The target is the flagellar protein FlbD from Luteitalea.

Target sequence: MIRVTRLDGTALLVNIDQITWIEFNPDTVIALANGEKLLVRDAPDDIVARVQEYKRGLLAPPVRERRGEVTALRAVE

Starting minibinder sequence: SNEEERLERYLKIARELAIELLKENGFKDKEKAEDLIDKIESEIRKYRPKSEEDLIDMVKINVKLFLLLNS

This is the structural model for those sequences.
């Protein structure tokens, strides 16, 4: 599941297996396998990045600590 | 007409780019690859991109999504 934000600002969890297509012109629209379309605030690149991150977590759960969270805090600072 | 020529050019660019991206990522399922390309072409016919840049972005995003979901 990945988190997206509807145009009204509410959060929604989307099953990545249901995503079939991403439209963007000018609003981002996530097309789902059941024929529904979700209008979201998220940029298409961000949605794809979240799909990639989720798939990475499924295939090889990190044996290390939450690397991204700890590393990101240090890199930001 | 000029619009038909533009559509044909967009379809050619999109097909060639999608094939290149699939090859670069080692995708080997020819049936699924052709299904993706058919979908891309269908979307271009319905919702013609406003520019070549928009066309390229649409293809790149959706091929990357496809690769993530079908690998």
């Amino acid at each position: 599941m990945i988190r997206v934000t509807r145009l009204d600002g509410t959060a929604l969890l989307v099953n990545i297996d249901q995503i079939t297509w991403i439209e963007f012109n000018p609003d981002t629209v996530i097309a789902l396998a059941n024929g529904e379309k979700l209008l979201v605030r998220d940029a298409p690149d961000d949605i794809v990045a979240r799909v990639q991150e989720y798939k990475r977590g499924l295939l090889a759960p990190p044996v290390r600590e939450r690397r991204g969270e700890v590393t990101a805090l240090r890199a930001v600072e | 007409s000029n619009e038909e020529e533009r559509l044909e050019r967009y379809l050619k660019i999109a097909r060639e780019l999608a094939i290149e991206l699939l090859k670069e990522n080692g995708f080997k399922d020819k049936e699924k690859a052709e299904d993706l390309i058919d979908k891309i072409e269908s979307e271009i016919r319905k919702y013609r991109p406003k520019s070549e840049e928009d066309l390229i972005d649409m293809v790149k995003i959706n091929v990357k999504l496809f690769l993530l979901l079908n690998s």

All structures and binding outcomes described here were computed, not measured.

The first candidate carried the binder mutations K39->Y/N62->I/L68->I, and its predicted binding fell far short of its parent, the starting design. In the parent, K39 and N62 lay against target W21, N62 hydrogen-bonded to the backbone of target I22, and L68 met target V51 and Q52. The candidate had no reliable pose. An isoleucine side chain cannot form that hydrogen bond, which may have contributed.

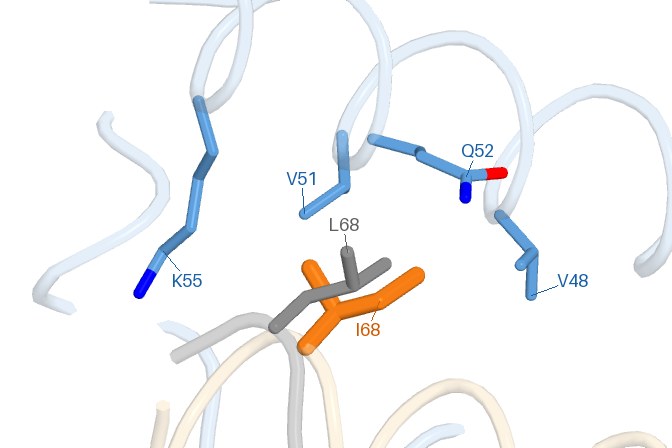
L68->I beside target V48, V51, Q52 and K55, with the old side chain gray, the new one orange and target residues blue. Only one of the repeated predictions is pictured each time, with dashes for its possible hydrogen bonds; the text counts only contacts that most of the models share.

K64->I/L68->S/L69->G greatly weakened predicted binding. These helix 3 positions had covered target V48, V51, Q52 and I16, and no dependable arrangement replaced those contacts. Serine and glycine offer little to such a largely nonpolar surface, and glycine may also have loosened the helix.

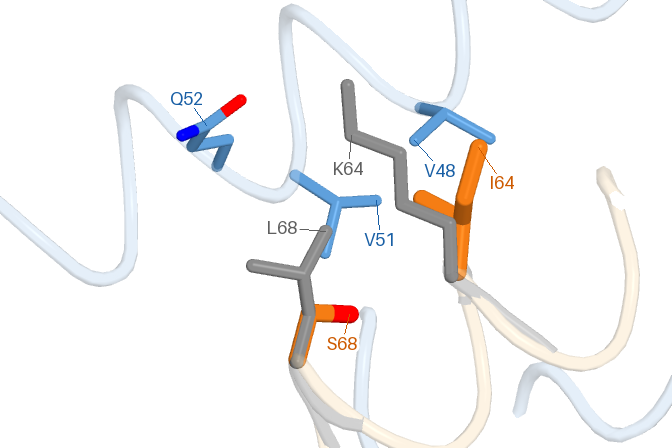
L68->S and K64->I, overlaid on the parent's pose, near target V48, V51 and Q52.

Next came M58->S/L65->K/L68->M versus the parent: the candidate was predicted to bind far more weakly, with its placement uncertain. M58 had rested on target W21 and F24, and L65 among target I19, W21, I22 and V51. Burying a charged lysine in that hydrophobic patch would probably be costly.

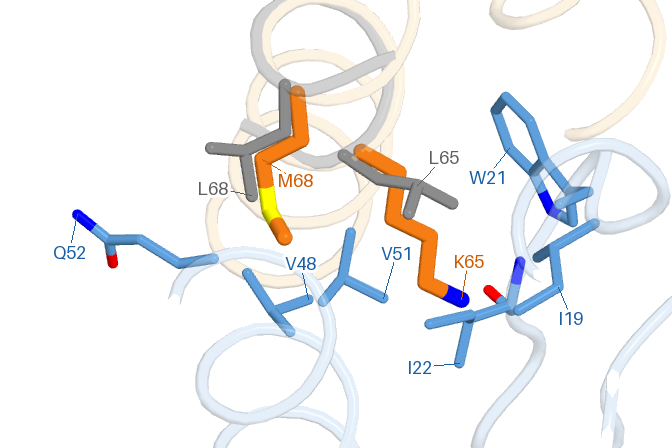
L65->K and L68->M, overlaid on the parent's pose, near target I19, W21, I22 and V51.

The I40->S/E43->W/N62->Q candidate, set against the parent, was a roughly equivalent binder in the model and was not kept. S40 still touched target W21, while W43 lay against target E23, removing a pairing of like charges. Q62, another amide, preserved the hydrogen bond to target I22. Contacts elsewhere both formed and broke, so gains and losses may have cancelled.

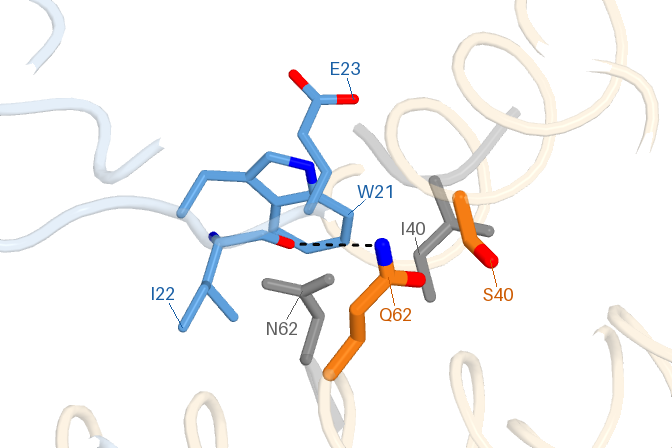
N62->Q and I40->S with target W21, I22 and E23.

The computed outcome of L36->M/I61->V/L65->A was a greatly destabilized complex, with no trustworthy pose. L36 had only grazed target W21, but I61 had nestled among target I22, P44, D45 and V48. Shortening both I61 and L65 plausibly hollowed out the middle of the interface.

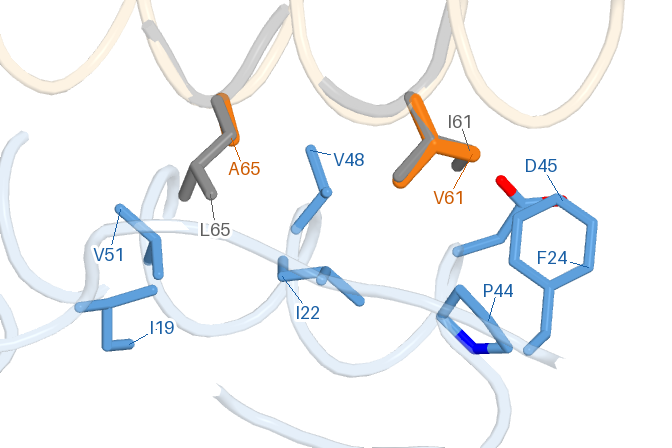
I61->V and L65->A with target I19, I22, P44, V48 and V51.

With D57->E/I61->W/L69->F, modelled binding badly underperformed the parent's. D57 had leaned on target F24 and L69 on target I16, but the new side chains could not be placed with confidence. Tryptophan may have been too bulky for the space that I61 filled.

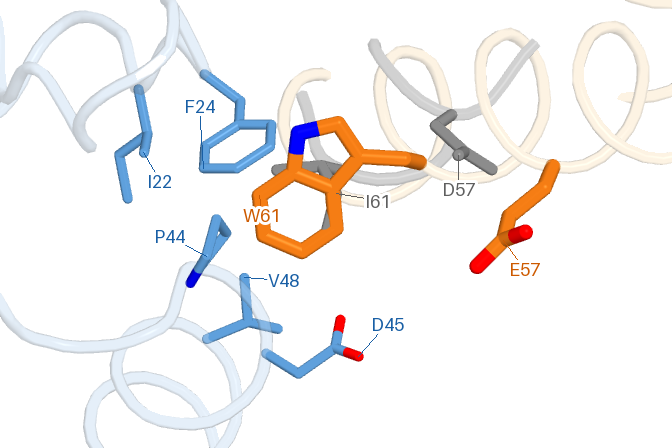
I61->W and D57->E with target I22, F24, P44, D45 and V48.

I40->L/E43->D/D57->M weakened predicted binding. L40 stayed on target W21, D43 gained a hydrogen bond to it, and M57 stayed on target F24. Binder L36 also settled against target W21, but M58 left that ring and L69 left target I16. Those nonpolar losses may have outweighed the new bond.

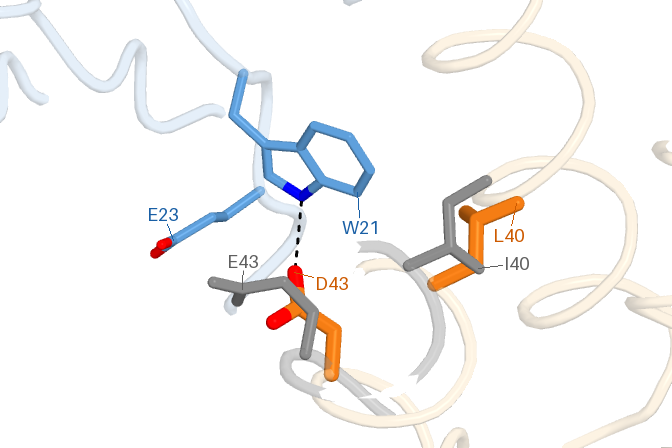
E43->D and I40->L with target W21 and E23.

Then K50->N/D57->V/I61->H versus the parent: the candidate was expected to bind much more weakly, and its pose was unresolved. K50, in a loop, had made no lasting target contact. Suspicion therefore fell on helix 3, particularly the polar histidine ring replacing the well-packed I61.

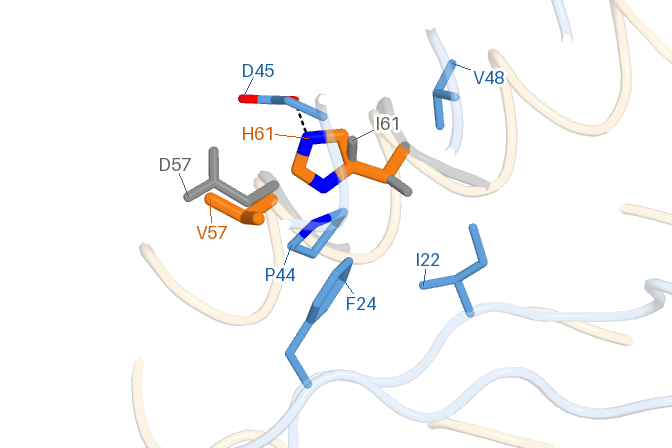
I61->H and D57->V with target I22, F24, P44, D45 and V48.

The K39->L/E43->D/S71->A candidate, set against the parent, was a far weaker predicted binder. K39 and E43 had both lain against target W21, while the terminal S71 only brushed target K55. Shorter side chains might cover the tryptophan less well, but without a credible pose the cause remained open.

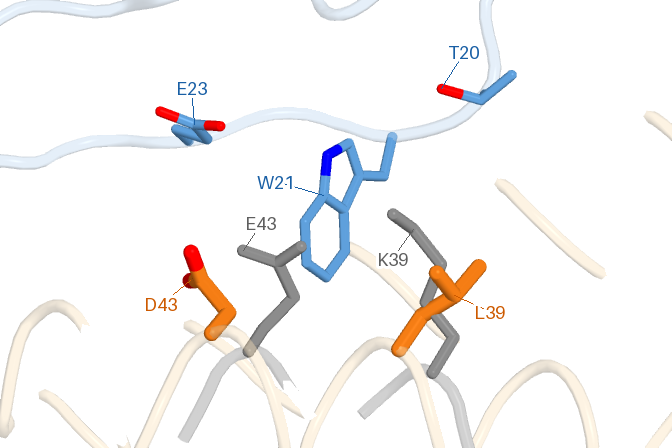
E43->D and K39->L with target T20, W21 and E23.

The predicted outcome of E43->H/D57->G/I61->L was a less stable complex. H43 touched target W21 and E23 without the former charge repulsion, and L61 kept the partners of I61. G57, however, lost target F24. That loss, or glycine's poor helix propensity, could explain the decline.

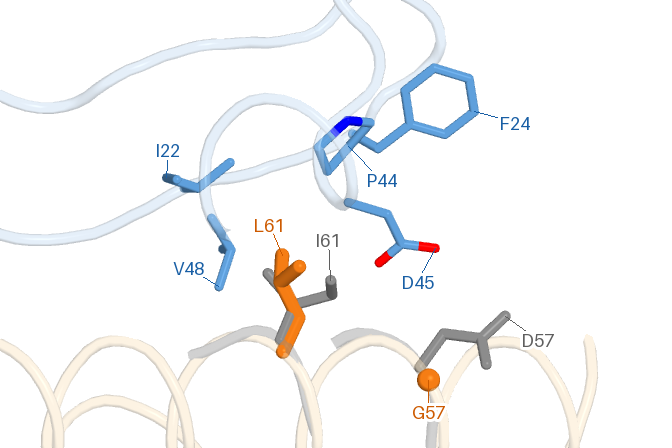
I61->L and D57->G with target I22, F24, P44, D45 and V48.

The L36->V/E43->G/D57->W candidate's computed binding trailed the parent's by a wide margin. No clear binding mode replaced the contacts of E43 with target W21 and D57 with target F24. Valine and glycine both favor helices less than the residues they replaced, so helix 2 may have suffered.

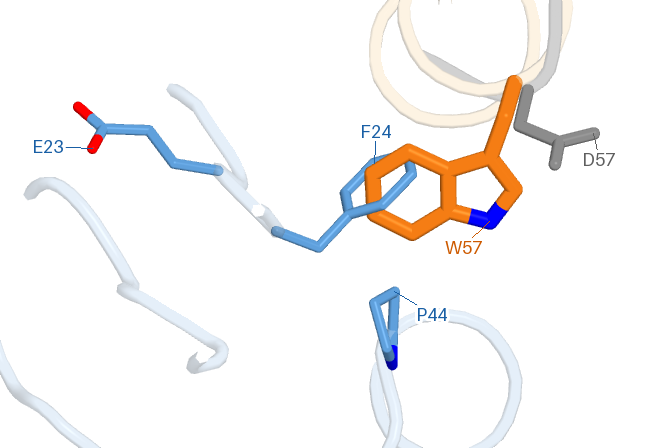
D57->W, overlaid on the parent's pose, near target E23, F24 and P44.

D57->R/L68->A/S71->Q strengthened predicted binding, and this candidate became the parent. R57 remained on target F24, the small A68 still reached target V51 and Q52, and Q71 skimmed target K55 and L59. Binder L69 gained target V51, while I61 and K64 drew back from target V48. Arginine's long side chain suits an aromatic neighbor, and alanine may have let helix 3 settle differently, but neither effect was isolated.

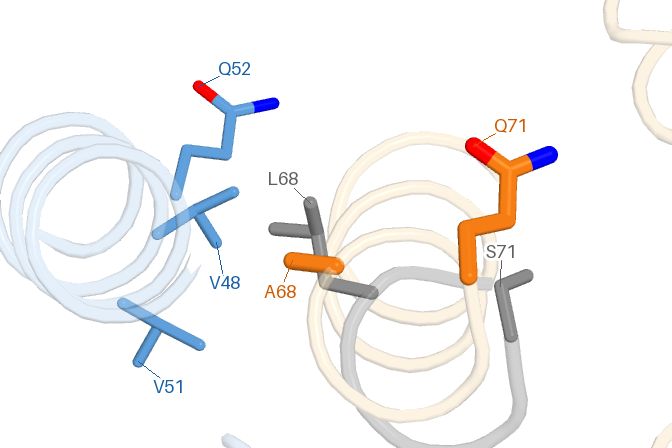
L68->A and S71->Q with target V48, V51 and Q52.

For K39->I/R57->A/I61->A versus the new parent, the prediction was much weaker binding. I39 still met target W21, but A57 scarcely reached target F24. A61 retained target F24 while losing target I22, P44 and D45, again suggesting that position 61 needed enough bulk to fill its site.

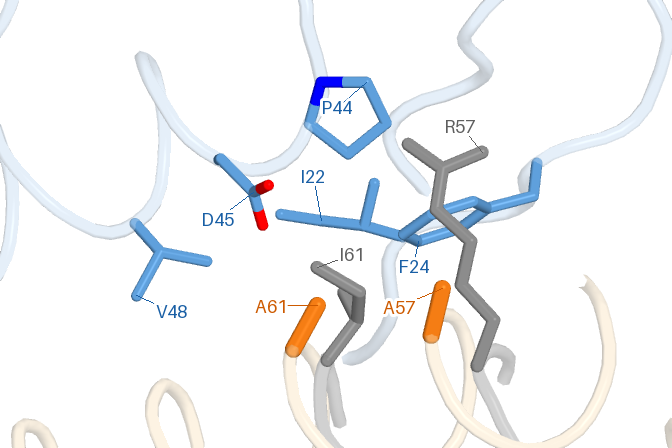
I61->A and R57->A with target I22, F24, P44, D45 and V48.

The L36->F/I40->L/Y47->L candidate, set against the parent, was a stronger predicted binder and replaced it. Where L36 had lacked a stable contact, F36 reached target W21. L40 kept its place on the same ring, and position 47 traded a glancing contact with target K37 for one with target N25. Added aromatic packing was a plausible source of the gain, although the three helix 2 mutations came together.

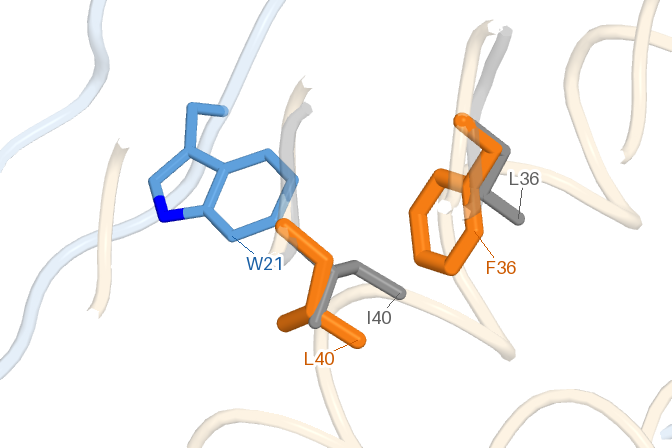
I40->L and L36->F with target W21.

The modelled outcome of E34->K/K39->F/K64->S was a destabilized complex. Position 34 stayed clear of the target, and position 64 remained marginal. F39 added target T20 to its contact with target W21, but binder F36 lost its hold on that tryptophan. The two phenylalanines may have competed for one ring.

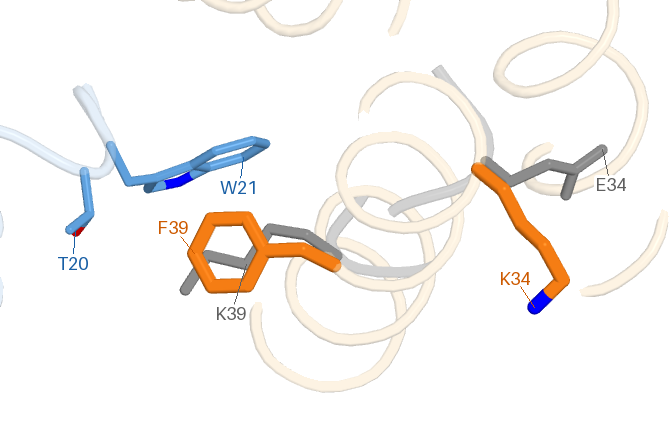
K39->F and E34->K with target T20 and W21.

The E5->R/E16->K/E43->Q candidate's predicted binding roughly paralleled that of the parent, which was retained. Neither helix 1 position engaged the target before or after. Q43 stayed on target W21 and relieved the repulsion with target E23, but binder K46 now sat near the like-charged target K37, perhaps offsetting any benefit.

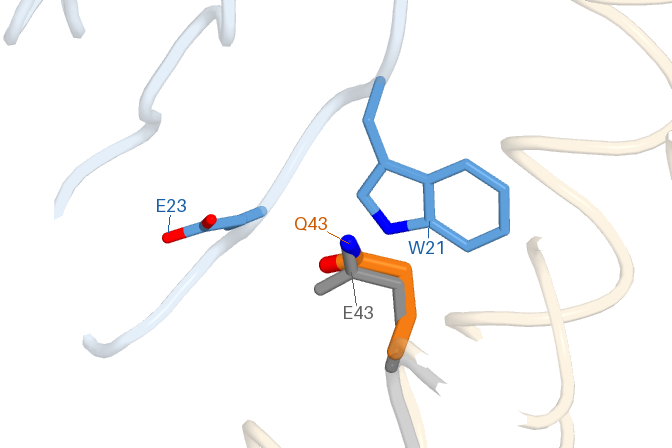
E43->Q with target W21 and E23.

F36->L/L40->Y/L67->F weakened computed binding. Position 67 remained off the interface. Y40 touched target W21, but L36, K39 and L65 no longer pressed against it, and new contacts from L47 and M58 to target E23 apparently did not compensate. The result was consistent with a need to keep that tryptophan enclosed.

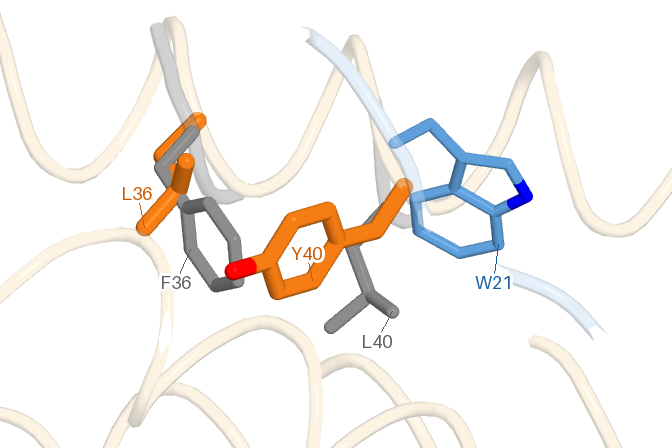
L40->Y and F36->L with target W21.

The best design overall combined D57->R/L68->A/S71->Q with L36->F/I40->L/Y47->L. It was predicted to bind far better than the starting design, through a confidently modelled interface.

Final sequence: SNEEERLERYLKIARELAIELLKENGFKDKEKAEDFIDKLESEIRKLRPKSEEDLIRMVKINVKLFLALNQ

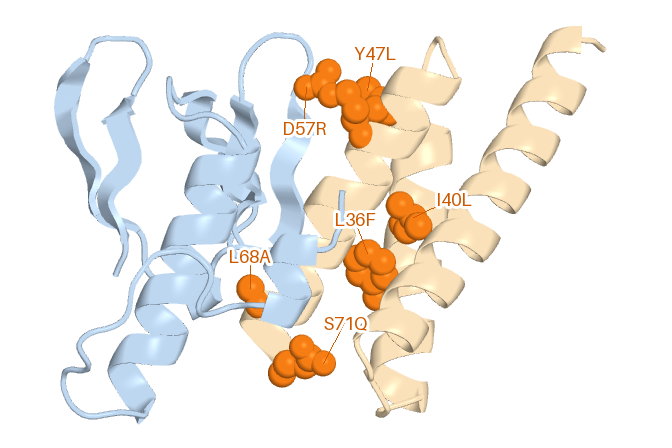
The whole final complex, with the target pale blue, the binder pale orange and side chains that differ from the start as orange spheres.

The predictions favored a binder that surrounds target W21, using an aromatic F36, an aliphatic L40 and the long side chains of K39 and E43 from helix 2, together with M58, N62 and L65 from helix 3. They favored an amide at binder position 62 for the backbone of target I22, and medium-sized hydrophobic residues at 61, 65 and 69 for the surface formed by target I16, I19, I22, F24, P44 and V51. Arginine at 57 suited target F24, alanine sufficed at 68, and removing the negative charge at 43 brought no evident gain.

Because mutations came in groups, the warnings are inferences. The predictions disfavored designs with small or aromatic residues at binder position 61, a small or charged residue at 65, hydrophobic or aromatic replacements for K39, or glycine in the contacting helices.